# Minibinder mutants against an N-acetyltransferase

Target N-acetyltransferase: MPTIRDATPADAAACAAIYAPYVTDTVISFEAVAPDADAMAARIAAAHVWLVAEDGGRPVGFAYGGEFNPREAYRWSCSVSVYLEPGRRRTGAGRALYEALFARLADLGYRRAAAGITLPNDASVGLHTAMGFEPVGTFPRIGRKFDAWHDVAWMQRDLG

Starting minibinder: MSEEEKRELFLLALKLLLKRLKWWLNAIEEAEEEGDEEEYRKAVKMYFGQIELFEKKVEQIFS

Modelled complex:
């Protein structure tokens, strides 16, 4: 099982490498351009909590919780995401990252975690359900990428 | 990281700290006005929690 720890800016390049295929090759991330290491370091600095999963001394996945929305009314709520290097699904790393993340956010005092999931993505919906998230709703055809429309399901859970 | 990159990350973290401290100060004041002692204590915890998170990020940037 991978070891879970806090990210530092030194992890930015590894996190960028893990994340880039989700941007360039899938609709799982709606970003058009994959962030480079410098952009990723800024994201790590901006998050409330950013964790990496290490296996054999190198990051194989990461999860983070950050600001849900720039508006002050949302200050108690977190947006959360998890990304694993390709082929690392069903190893338990996603669950381990999320368990650690939610414990940290709850200990800090945050009240809710929310996740947006581009559909179809049964693996992600399954993981979020297993981690105690419940469906909130689905935005049909809310995003467009690779010359097609995509639905996004939103799920949330209480943290404390 | 170069010294310039470290200063940029520090400035980002500092600007976020100031924004978030203002949010939690507002929450403290709201709880006080409402007489809600439990929410007051939770908002104070969040306020000082931002300072702890910031200190950790600074340590990581300059380590």

All structures and outcomes below are computational predictions that have not been checked by experiment.

## Mutant 1

Leu16→Phe/Glu33→Lys/Gln50→Glu is predicted to bind much worse than the starting design, which remains the parent sequence. In the binder's first helix, Leu16 rests on target Ala46, whereas the larger Phe16 meets target His48. In the second helix, position 50 trades its hydrogen bond to target Tyr110 for one to His48. Position 33 has no stable contact either way. The binder shifts, and its Met1 and Leu9 leave target Pro9, perhaps to accommodate the new ring or charge.

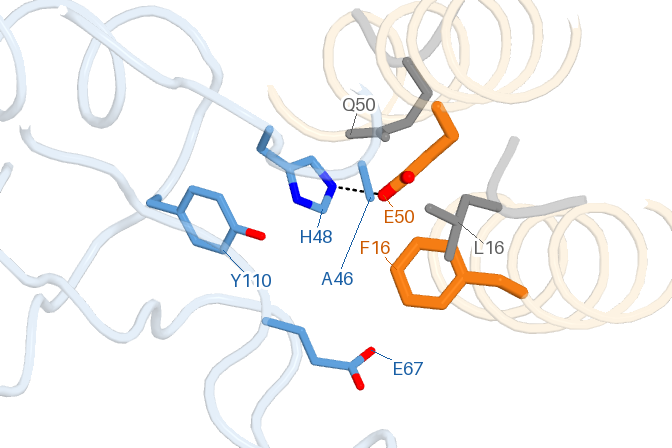
Leu16→Phe/Gln50→Glu, with old side chains in gray, new ones in orange, and target Ala46, His48, Glu67 and Tyr110 in blue. Only one of the repeated predictions is pictured each time, with dashes for its possible hydrogen bonds; the text goes by what most predictions agree on, which may be fewer bonds.

## Mutant 2

Met1→Arg/Leu16→Phe/Asn26→Ile/Glu39→Met is predicted to bind far worse and is dropped. It cannot be placed reliably on the target, so only the old contacts are known. Binder Met1 and Leu16 lie against target Pro9 and Ala46 respectively, binder Asn26 hydrogen-bonds to target Glu72, and binder Glu39 pairs with target Arg111. Isoleucine and methionine cannot reproduce those polar interactions, which may contribute.

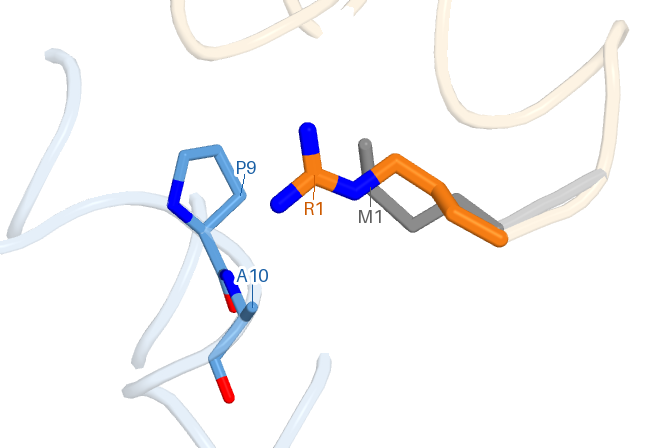
Met1→Arg, overlaid on the parent's pose, with target Pro9 and Ala10.

## Mutant 3

Leu12→Ile/Trp24→Phe/Gly49→Asn is predicted to bind better and becomes the parent sequence. In the first helix, Ile12 keeps leucine's contact with target Ala42 and also reaches Ala46, while Phe24 covers target Arg75 and Trp76 as the larger tryptophan does. In the second helix, where Gly49 has no lasting contact, Asn49 lies against target Leu108 and hydrogen-bonds to its backbone. Binder Met46 also gains contact with that leucine. Fuller packing and the added hydrogen bond could both help, but their shares cannot be separated.

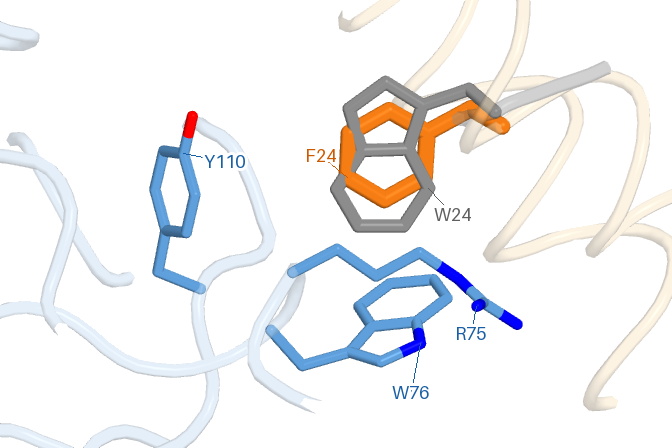
Trp24→Phe beside target Arg75, Trp76 and Tyr110.

## Mutant 4

With Ile12→Ala/Leu16→Lys/Arg20→Gln/Lys42→Arg, predicted binding is much worse, and the parent sequence stays. No dependable bound structure emerges. The mutations shrink or charge the side chains covering target Ala42 and Ala46, and remove the arginine that lies on target His48 and pairs with Glu67. Position 42 stays positive, a charge that sits near target Arg111 in the parent. Loss of first-helix contacts is a plausible cause.

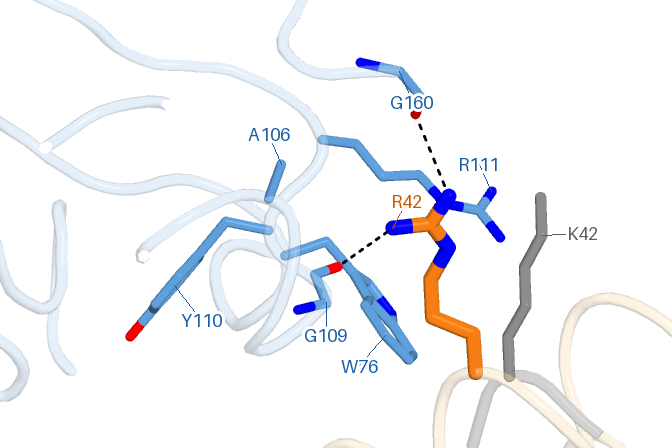
Lys42→Arg with target Trp76, Gly109, Tyr110 and Arg111.

## Mutant 5

Leu16→Gln/Lys42→Glu is predicted to bind worse and is not kept. Gln16 still touches target Ala46, but offers a polar amide to a methyl group. Glu42 removes the like-charge pairing with target Arg111 and, along with binder Ala43, settles against target Trp76. Binder Leu9 loses target Ala42. Poorer nonpolar packing along the target helix may outweigh any electrostatic relief, although either mutation could be responsible.

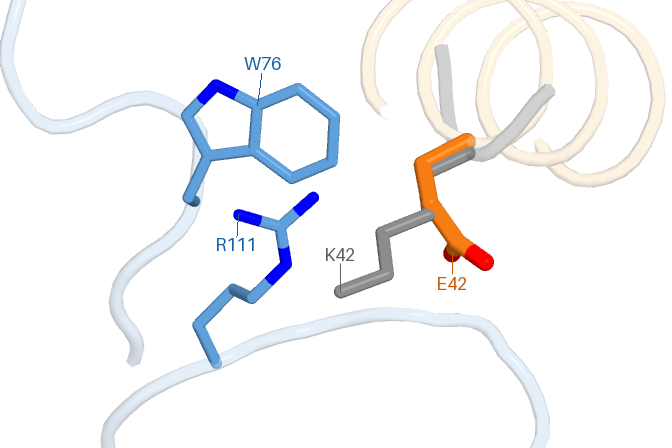
Lys42→Glu near target Trp76 and Arg111.

## Mutant 6

Phe24→Tyr/Asn49→Trp is predicted to bind far worse, leaving the parent sequence unchanged. Its position on the target is uncertain. Tyrosine adds a hydroxyl to the ring that sits against target Arg75 and Trp76, and tryptophan replaces the small amide bonded to the backbone of target Leu108. Either site may lack room for the larger side chain.

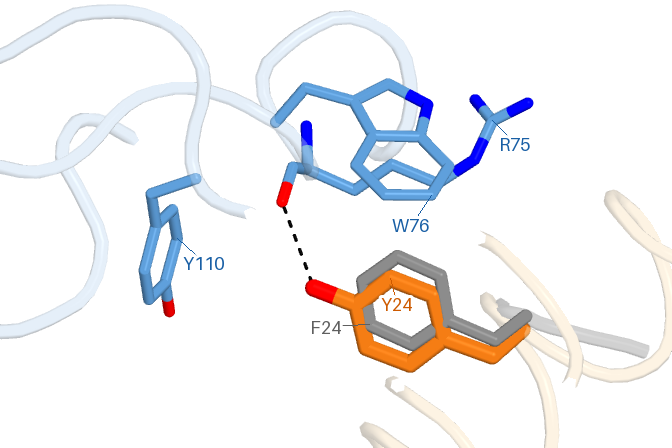
Phe24→Tyr with target Arg75, Trp76 and Tyr110.

## Mutant 7

For Asn26→Tyr/Glu39→Asp/Lys56→Thr, the prediction is much worse binding, and the mutant is set aside. Tyr26 only grazes target Glu72, losing asparagine's hydrogen bond. Asp39 preserves the salt bridge to target Arg111. The short Thr56 gives up lysine's packing and salt bridge with target Asp6, though it also removes a positive charge near target Arg104. The lost polar contacts may explain the result, but none is tested alone.

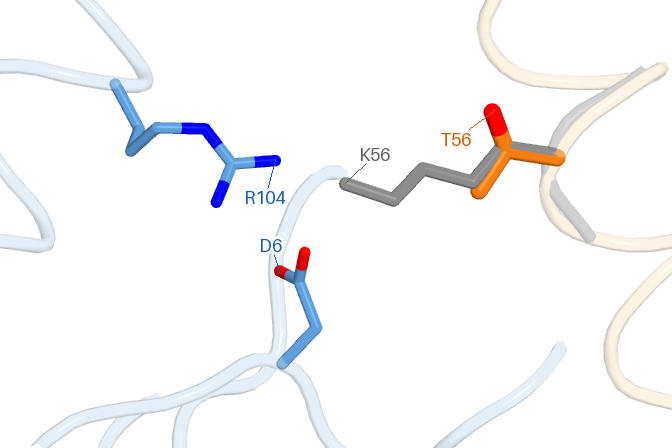
Lys56→Thr with target Asp6 and Arg104.

## Mutant 8

Glu39→Lys/Ala43→Glu/Asn49→Tyr is predicted to bind far worse and is discarded. With no trustworthy model of the complex, any explanation rests on the parent's second helix. Lys39 would turn attraction to target Arg111 into repulsion, Glu43 would put a charge at the edge of target Trp76, and Tyr49 would remove the amide that bonds to the backbone of target Leu108.

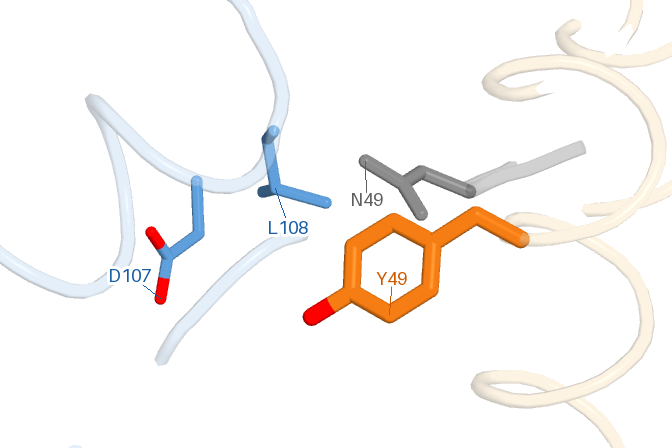
Asn49→Tyr beside target Asp107 and Leu108.

## Mutant 9

Ile12→Val/Leu53→His is predicted to bind much worse, so the parent sequence stands. Valine is only one carbon smaller than isoleucine, yet it no longer holds target Ala42 and Ala46. His53 keeps leucine's contact with target Leu108 and adds a hydrogen bond to target Arg104. The binder moves, and its Leu9 comes away from target Pro9 and Ala41. The new hydrogen bond apparently does not make up for the disturbed packing.

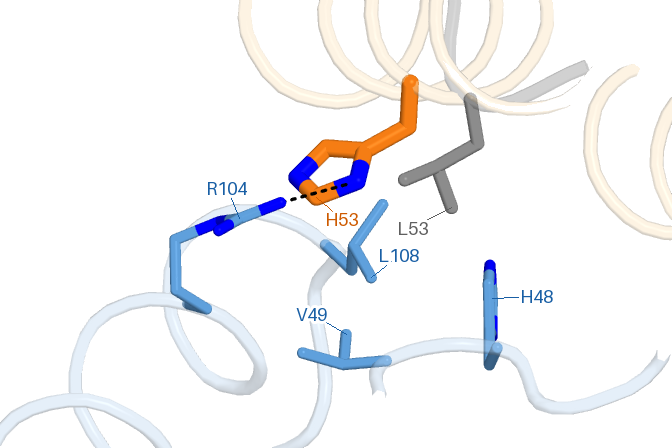
Leu53→His among target His48, Val49, Arg104 and Leu108.

## Mutant 10

Leu9→Ile/Trp23→Arg/Met46→Ala gives far worse predicted binding and is not carried forward. No clear binding mode is found. Each replaced residue packs broadly in the parent: Leu9 on target Pro9, Ala41 and Ala42; Trp23 along the target loop from Pro70 to Arg75; and Met46 among target Trp76, Leu108, Gly109 and Tyr110. Altering them together probably strips away much of the nonpolar interface, and Arg23 would also face the loop's own arginines.

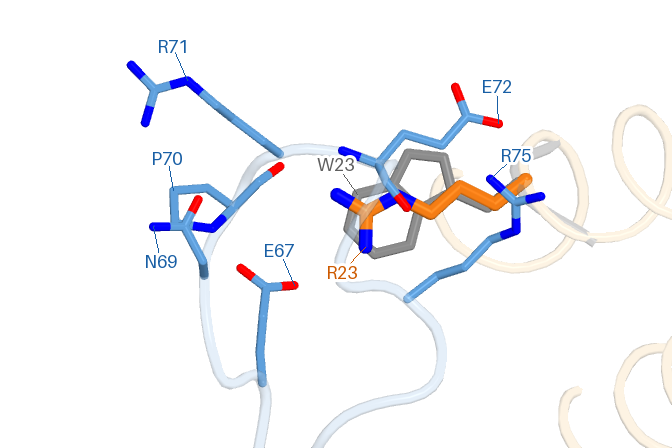
Trp23→Arg, overlaid on the parent's pose, with target Glu67, Pro70, Arg71, Glu72 and Arg75.

## Mutant 11

Trp23→Asp/Asn26→Arg is predicted to bind much worse, and the parent sequence is retained. Arg26 replaces the hydrogen bond to target Glu72 with a salt bridge, but Asp23 puts a negative charge near that same glutamate. Asp23 touches target Arg75 and Trp76 without covering Pro70 and Arg71 as the indole does, and binder Phe24 loses target Arg75. A new charge pair seems a poor substitute for a broad aromatic surface on this loop.

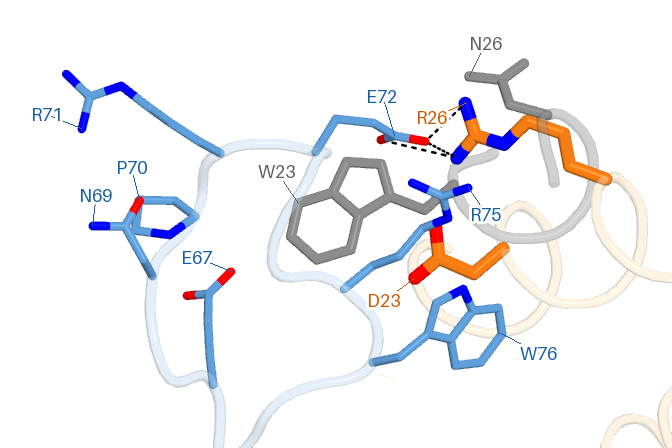
Trp23→Asp/Asn26→Arg with target Pro70, Arg71, Glu72, Arg75 and Trp76.

## Mutant 12

The mutant Phe24→Leu/Ala27→Gln/Glu30→Gln/Gln50→Asn is predicted to bind far worse and is dropped. Its bound arrangement is unresolved. Around target Arg75 and Trp76, it removes an aromatic ring, enlarges a marginally contacting alanine and neutralizes the glutamate that pairs with Arg75. The shorter Asn50 may also fail to reach target Tyr110, glutamine's hydrogen-bond partner. Any of these changes could contribute.

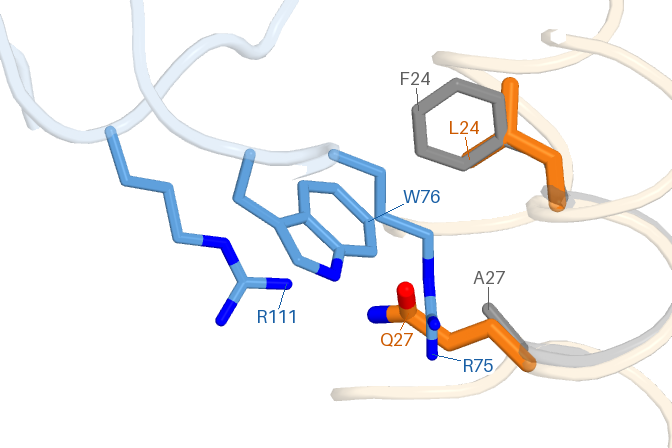
Phe24→Leu/Ala27→Gln, overlaid on the parent's pose, with target Arg75, Trp76 and Arg111.

## Mutant 13

With Met1→Leu/Ile12→Leu/Met46→Val, the binder is predicted to bind much worse, and the parent sequence stays. Position 1 moves from target Pro9 to Ala41, while Leu12 loses target Ala42 and only brushes Ala46. The short, branched Val46 retains target Leu108 and Gly109 but not Trp76 or Tyr110. Binder Leu9 also slips from target Pro9 and Ala41 toward Ala46. All the new residues are hydrophobic, which suggests that shape and reach matter here.

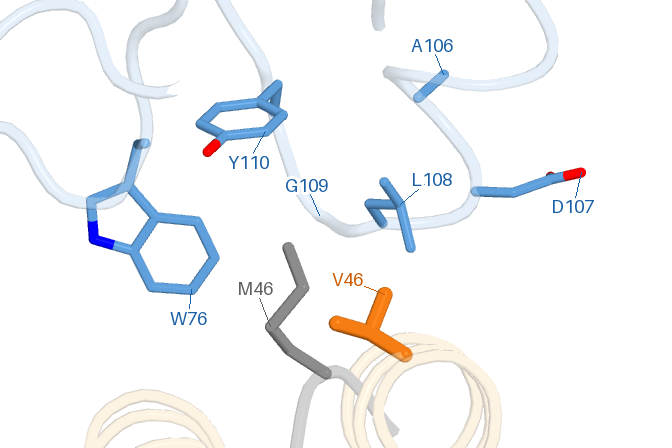
Met46→Val with target Trp76, Leu108, Gly109 and Tyr110.

## Mutant 14

Leu14→Lys/Leu16→Ala/Lys42→Ala/Gln60→Arg is predicted to bind better and is adopted as the parent sequence. Ala42 removes the positive charge near target Arg111 and joins binder Ala43 against target Trp76. Arg60 keeps glutamine's contact with target Thr8 and forms a salt bridge to target Asp6, while binder Lys56 loses its own bridge to that aspartate. Ala16 only skims target Ala46, so leucine's packing there appears dispensable in this combination. Position 14 has no persistent contact before or after. Reduced repulsion may help, but no mutation can be credited individually.

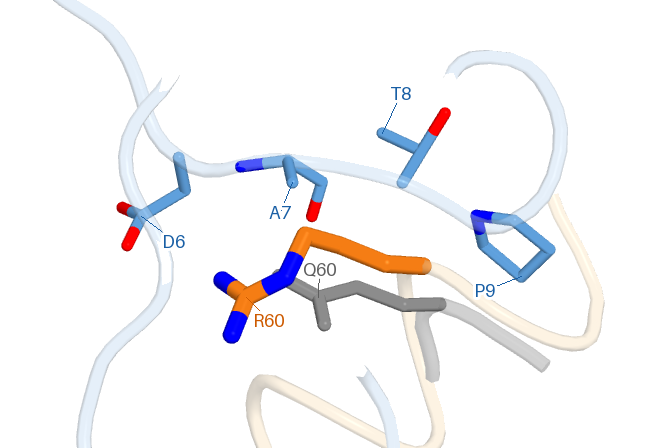
Gln60→Arg beside target Asp6, Ala7, Thr8 and Pro9.

## Mutant 15

Arg7→Leu/Glu38→Lys is predicted to bind better, and both mutations enter the parent sequence. Neither position 7 in the first helix nor position 38 in the second consistently touches the target, with either side chain. Elsewhere, the backbone of binder Trp23 gains a hydrogen bond to target Arg75, and binder Ala42 loses target Trp76. These contacts do not clearly explain the gain, which may be indirect.

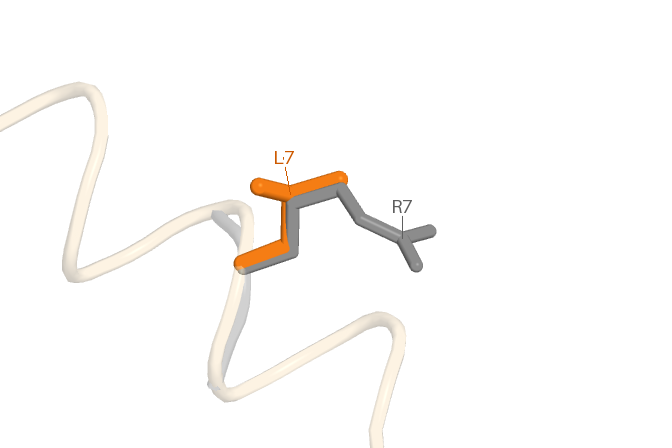
Arg7→Leu, with no target residue near enough to be drawn.

## Mutant 16

Ala13→Leu/Lys22→Arg/Phe24→Tyr/Met46→Phe is predicted to bind far worse and is not kept. The complex cannot be modelled with confidence. In the parent, Ala13 and Lys22 lightly touch target Ala45 and Glu72 respectively, while binder Phe24 and Met46 both lean on target Trp76. Every mutation adds bulk, so crowding is a reasonable guess, for example where a rigid ring replaces flexible methionine.

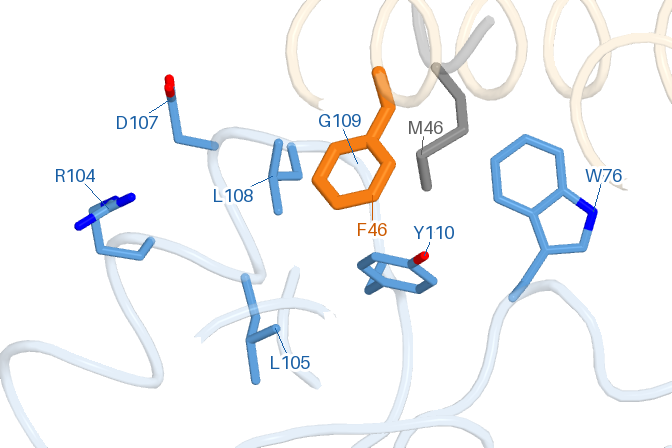
Met46→Phe, overlaid on the parent's pose, with target Trp76, Leu108, Gly109 and Tyr110.

## Mutant 17

For Trp23→Lys/Asn26→His/Met46→Trp, predicted binding is much worse, and the parent sequence is unchanged. Lys23 pairs with target Glu67, hydrogen-bonds to the Pro70 backbone and still touches Arg75, but gives up most of tryptophan's loop packing. His26 loses the hydrogen bond to target Glu72. Trp46 contacts target Arg111 in place of Tyr110, and binder Asn49 and Gln50 lose their hydrogen bonds to target Leu108 and Tyr110. The bulky ring may be displacing its neighbours, adding to the losses at the loop.

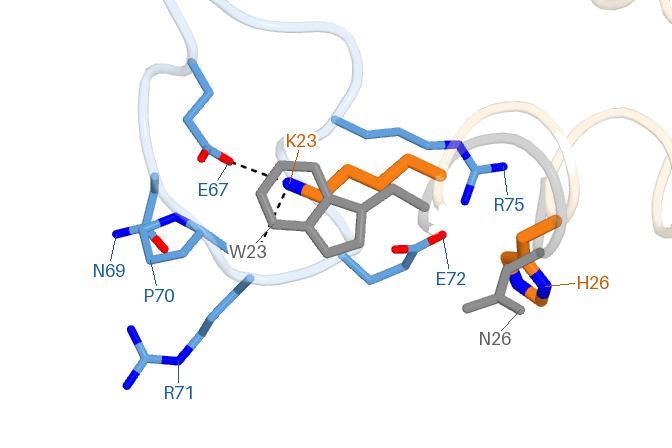
Trp23→Lys/Asn26→His with target Glu67, Pro70, Arg71, Glu72 and Arg75.

## Mutant 18

Ala16→Glu/Phe24→Trp is predicted to bind far worse and is set aside. Glu16 loses alanine's light contact with target Ala46 and finds no stable partner. Trp24 meets target Arg75 and Trp76 just as phenylalanine does, while binder Met1 and Leu9 move from target Pro9 to Ala42. A carboxylate may suit the nonpolar patch poorly, but the return to the larger ring could also disturb the fit.

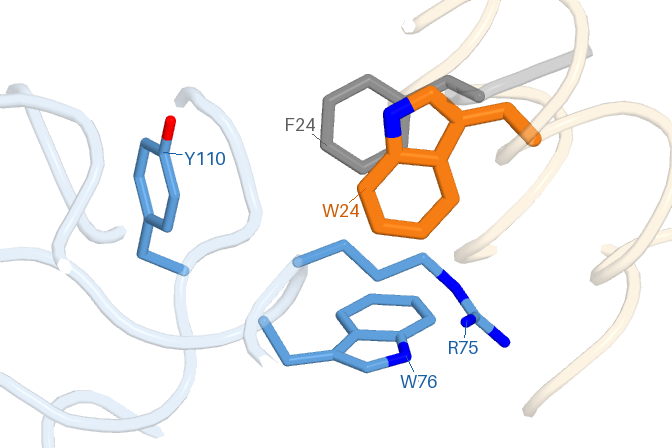
Phe24→Trp beside target Arg75, Trp76 and Tyr110.

## Mutant 19

Phe48→Asn/Arg60→Gln is predicted to bind about as well as the parent sequence, which is retained. Position 48 makes no regular target contact in either form. Gln60 keeps target Thr8 but loses the salt bridge to Asp6 and the hydrogen bond to the Ala7 backbone. Binder Lys57 gains a hydrogen bond to the backbone of target Ile44. Arginine's extra contacts therefore seem either to add little or to be offset by other changes.

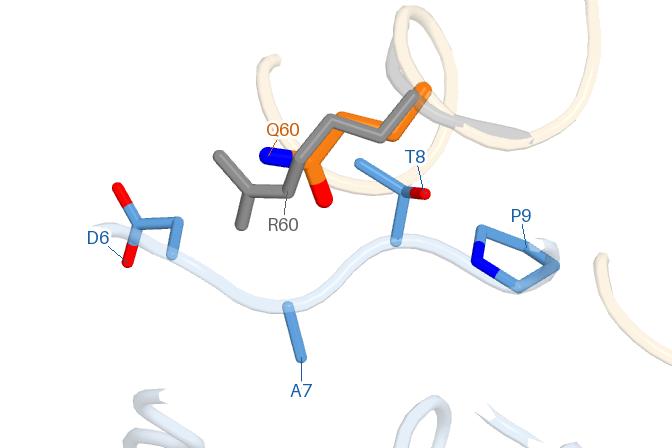
Arg60→Gln with target Asp6, Ala7, Thr8 and Pro9.

## The resulting design

The best design is mutant 15, which is predicted to bind far better than the start. It carries Arg7→Leu/Leu12→Ile/Leu14→Lys/Leu16→Ala/Trp24→Phe/Glu38→Lys/Lys42→Ala/Gly49→Asn/Gln60→Arg.

Final sequence: MSEEEKLELFLIAKKALLKRLKWFLNAIEEAEEEGDEKEYRAAVKMYFNQIELFEKKVERIFS

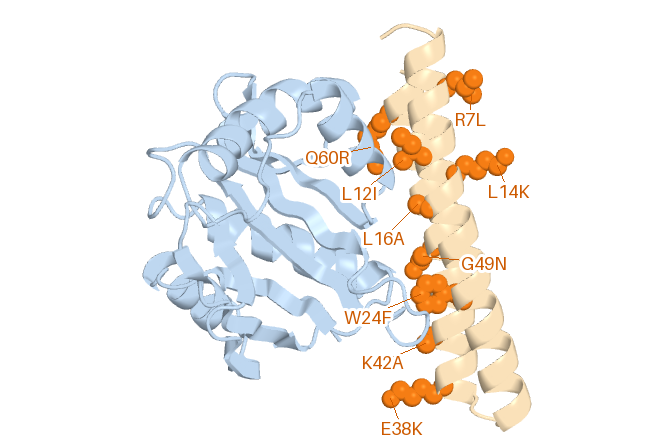
The whole final complex, with the target in pale blue, the binder in pale orange and side chains that differ from the start as orange spheres.

## What this target wants from a binder

The predictions favor closely fitted nonpolar side chains, although every mutant combines mutations and individual preferences are inferred. Binder Trp23 supplies a broad aromatic face for the target loop from Glu67 to Arg75, and binder Phe24 a smaller ring for target Arg75 and Trp76. Flexible Met46 on the binder spans target Trp76 and Leu108 to Tyr110. Binder Leu9 and Ile12 cover target Pro9 and the alanine-rich helix.

Around this core, the favored polar residues are binder Asn26 for target Glu72, Asn49 for the target backbone at Asp107 and Leu108, Gln50 for target Tyr110, and Arg20 for target Ala46 and His48. Binder Lys19, Glu30 and Glu39 complement the charges of target Glu67, Arg75 and Arg111. Alanine suits binder positions 16 and 42, and position 60 appears to accept arginine or glutamine.

The predictions argue against charged replacements for binder Trp23, aromatic or polar residues at position 16, large rings at 46 or 49, and shorter side chains at 12 or 46. Even conservative replacements for Ile12 or Phe24 occur only in mutants predicted to bind much worse, and an added salt bridge or hydrogen bond should not be expected to compensate for lost core packing.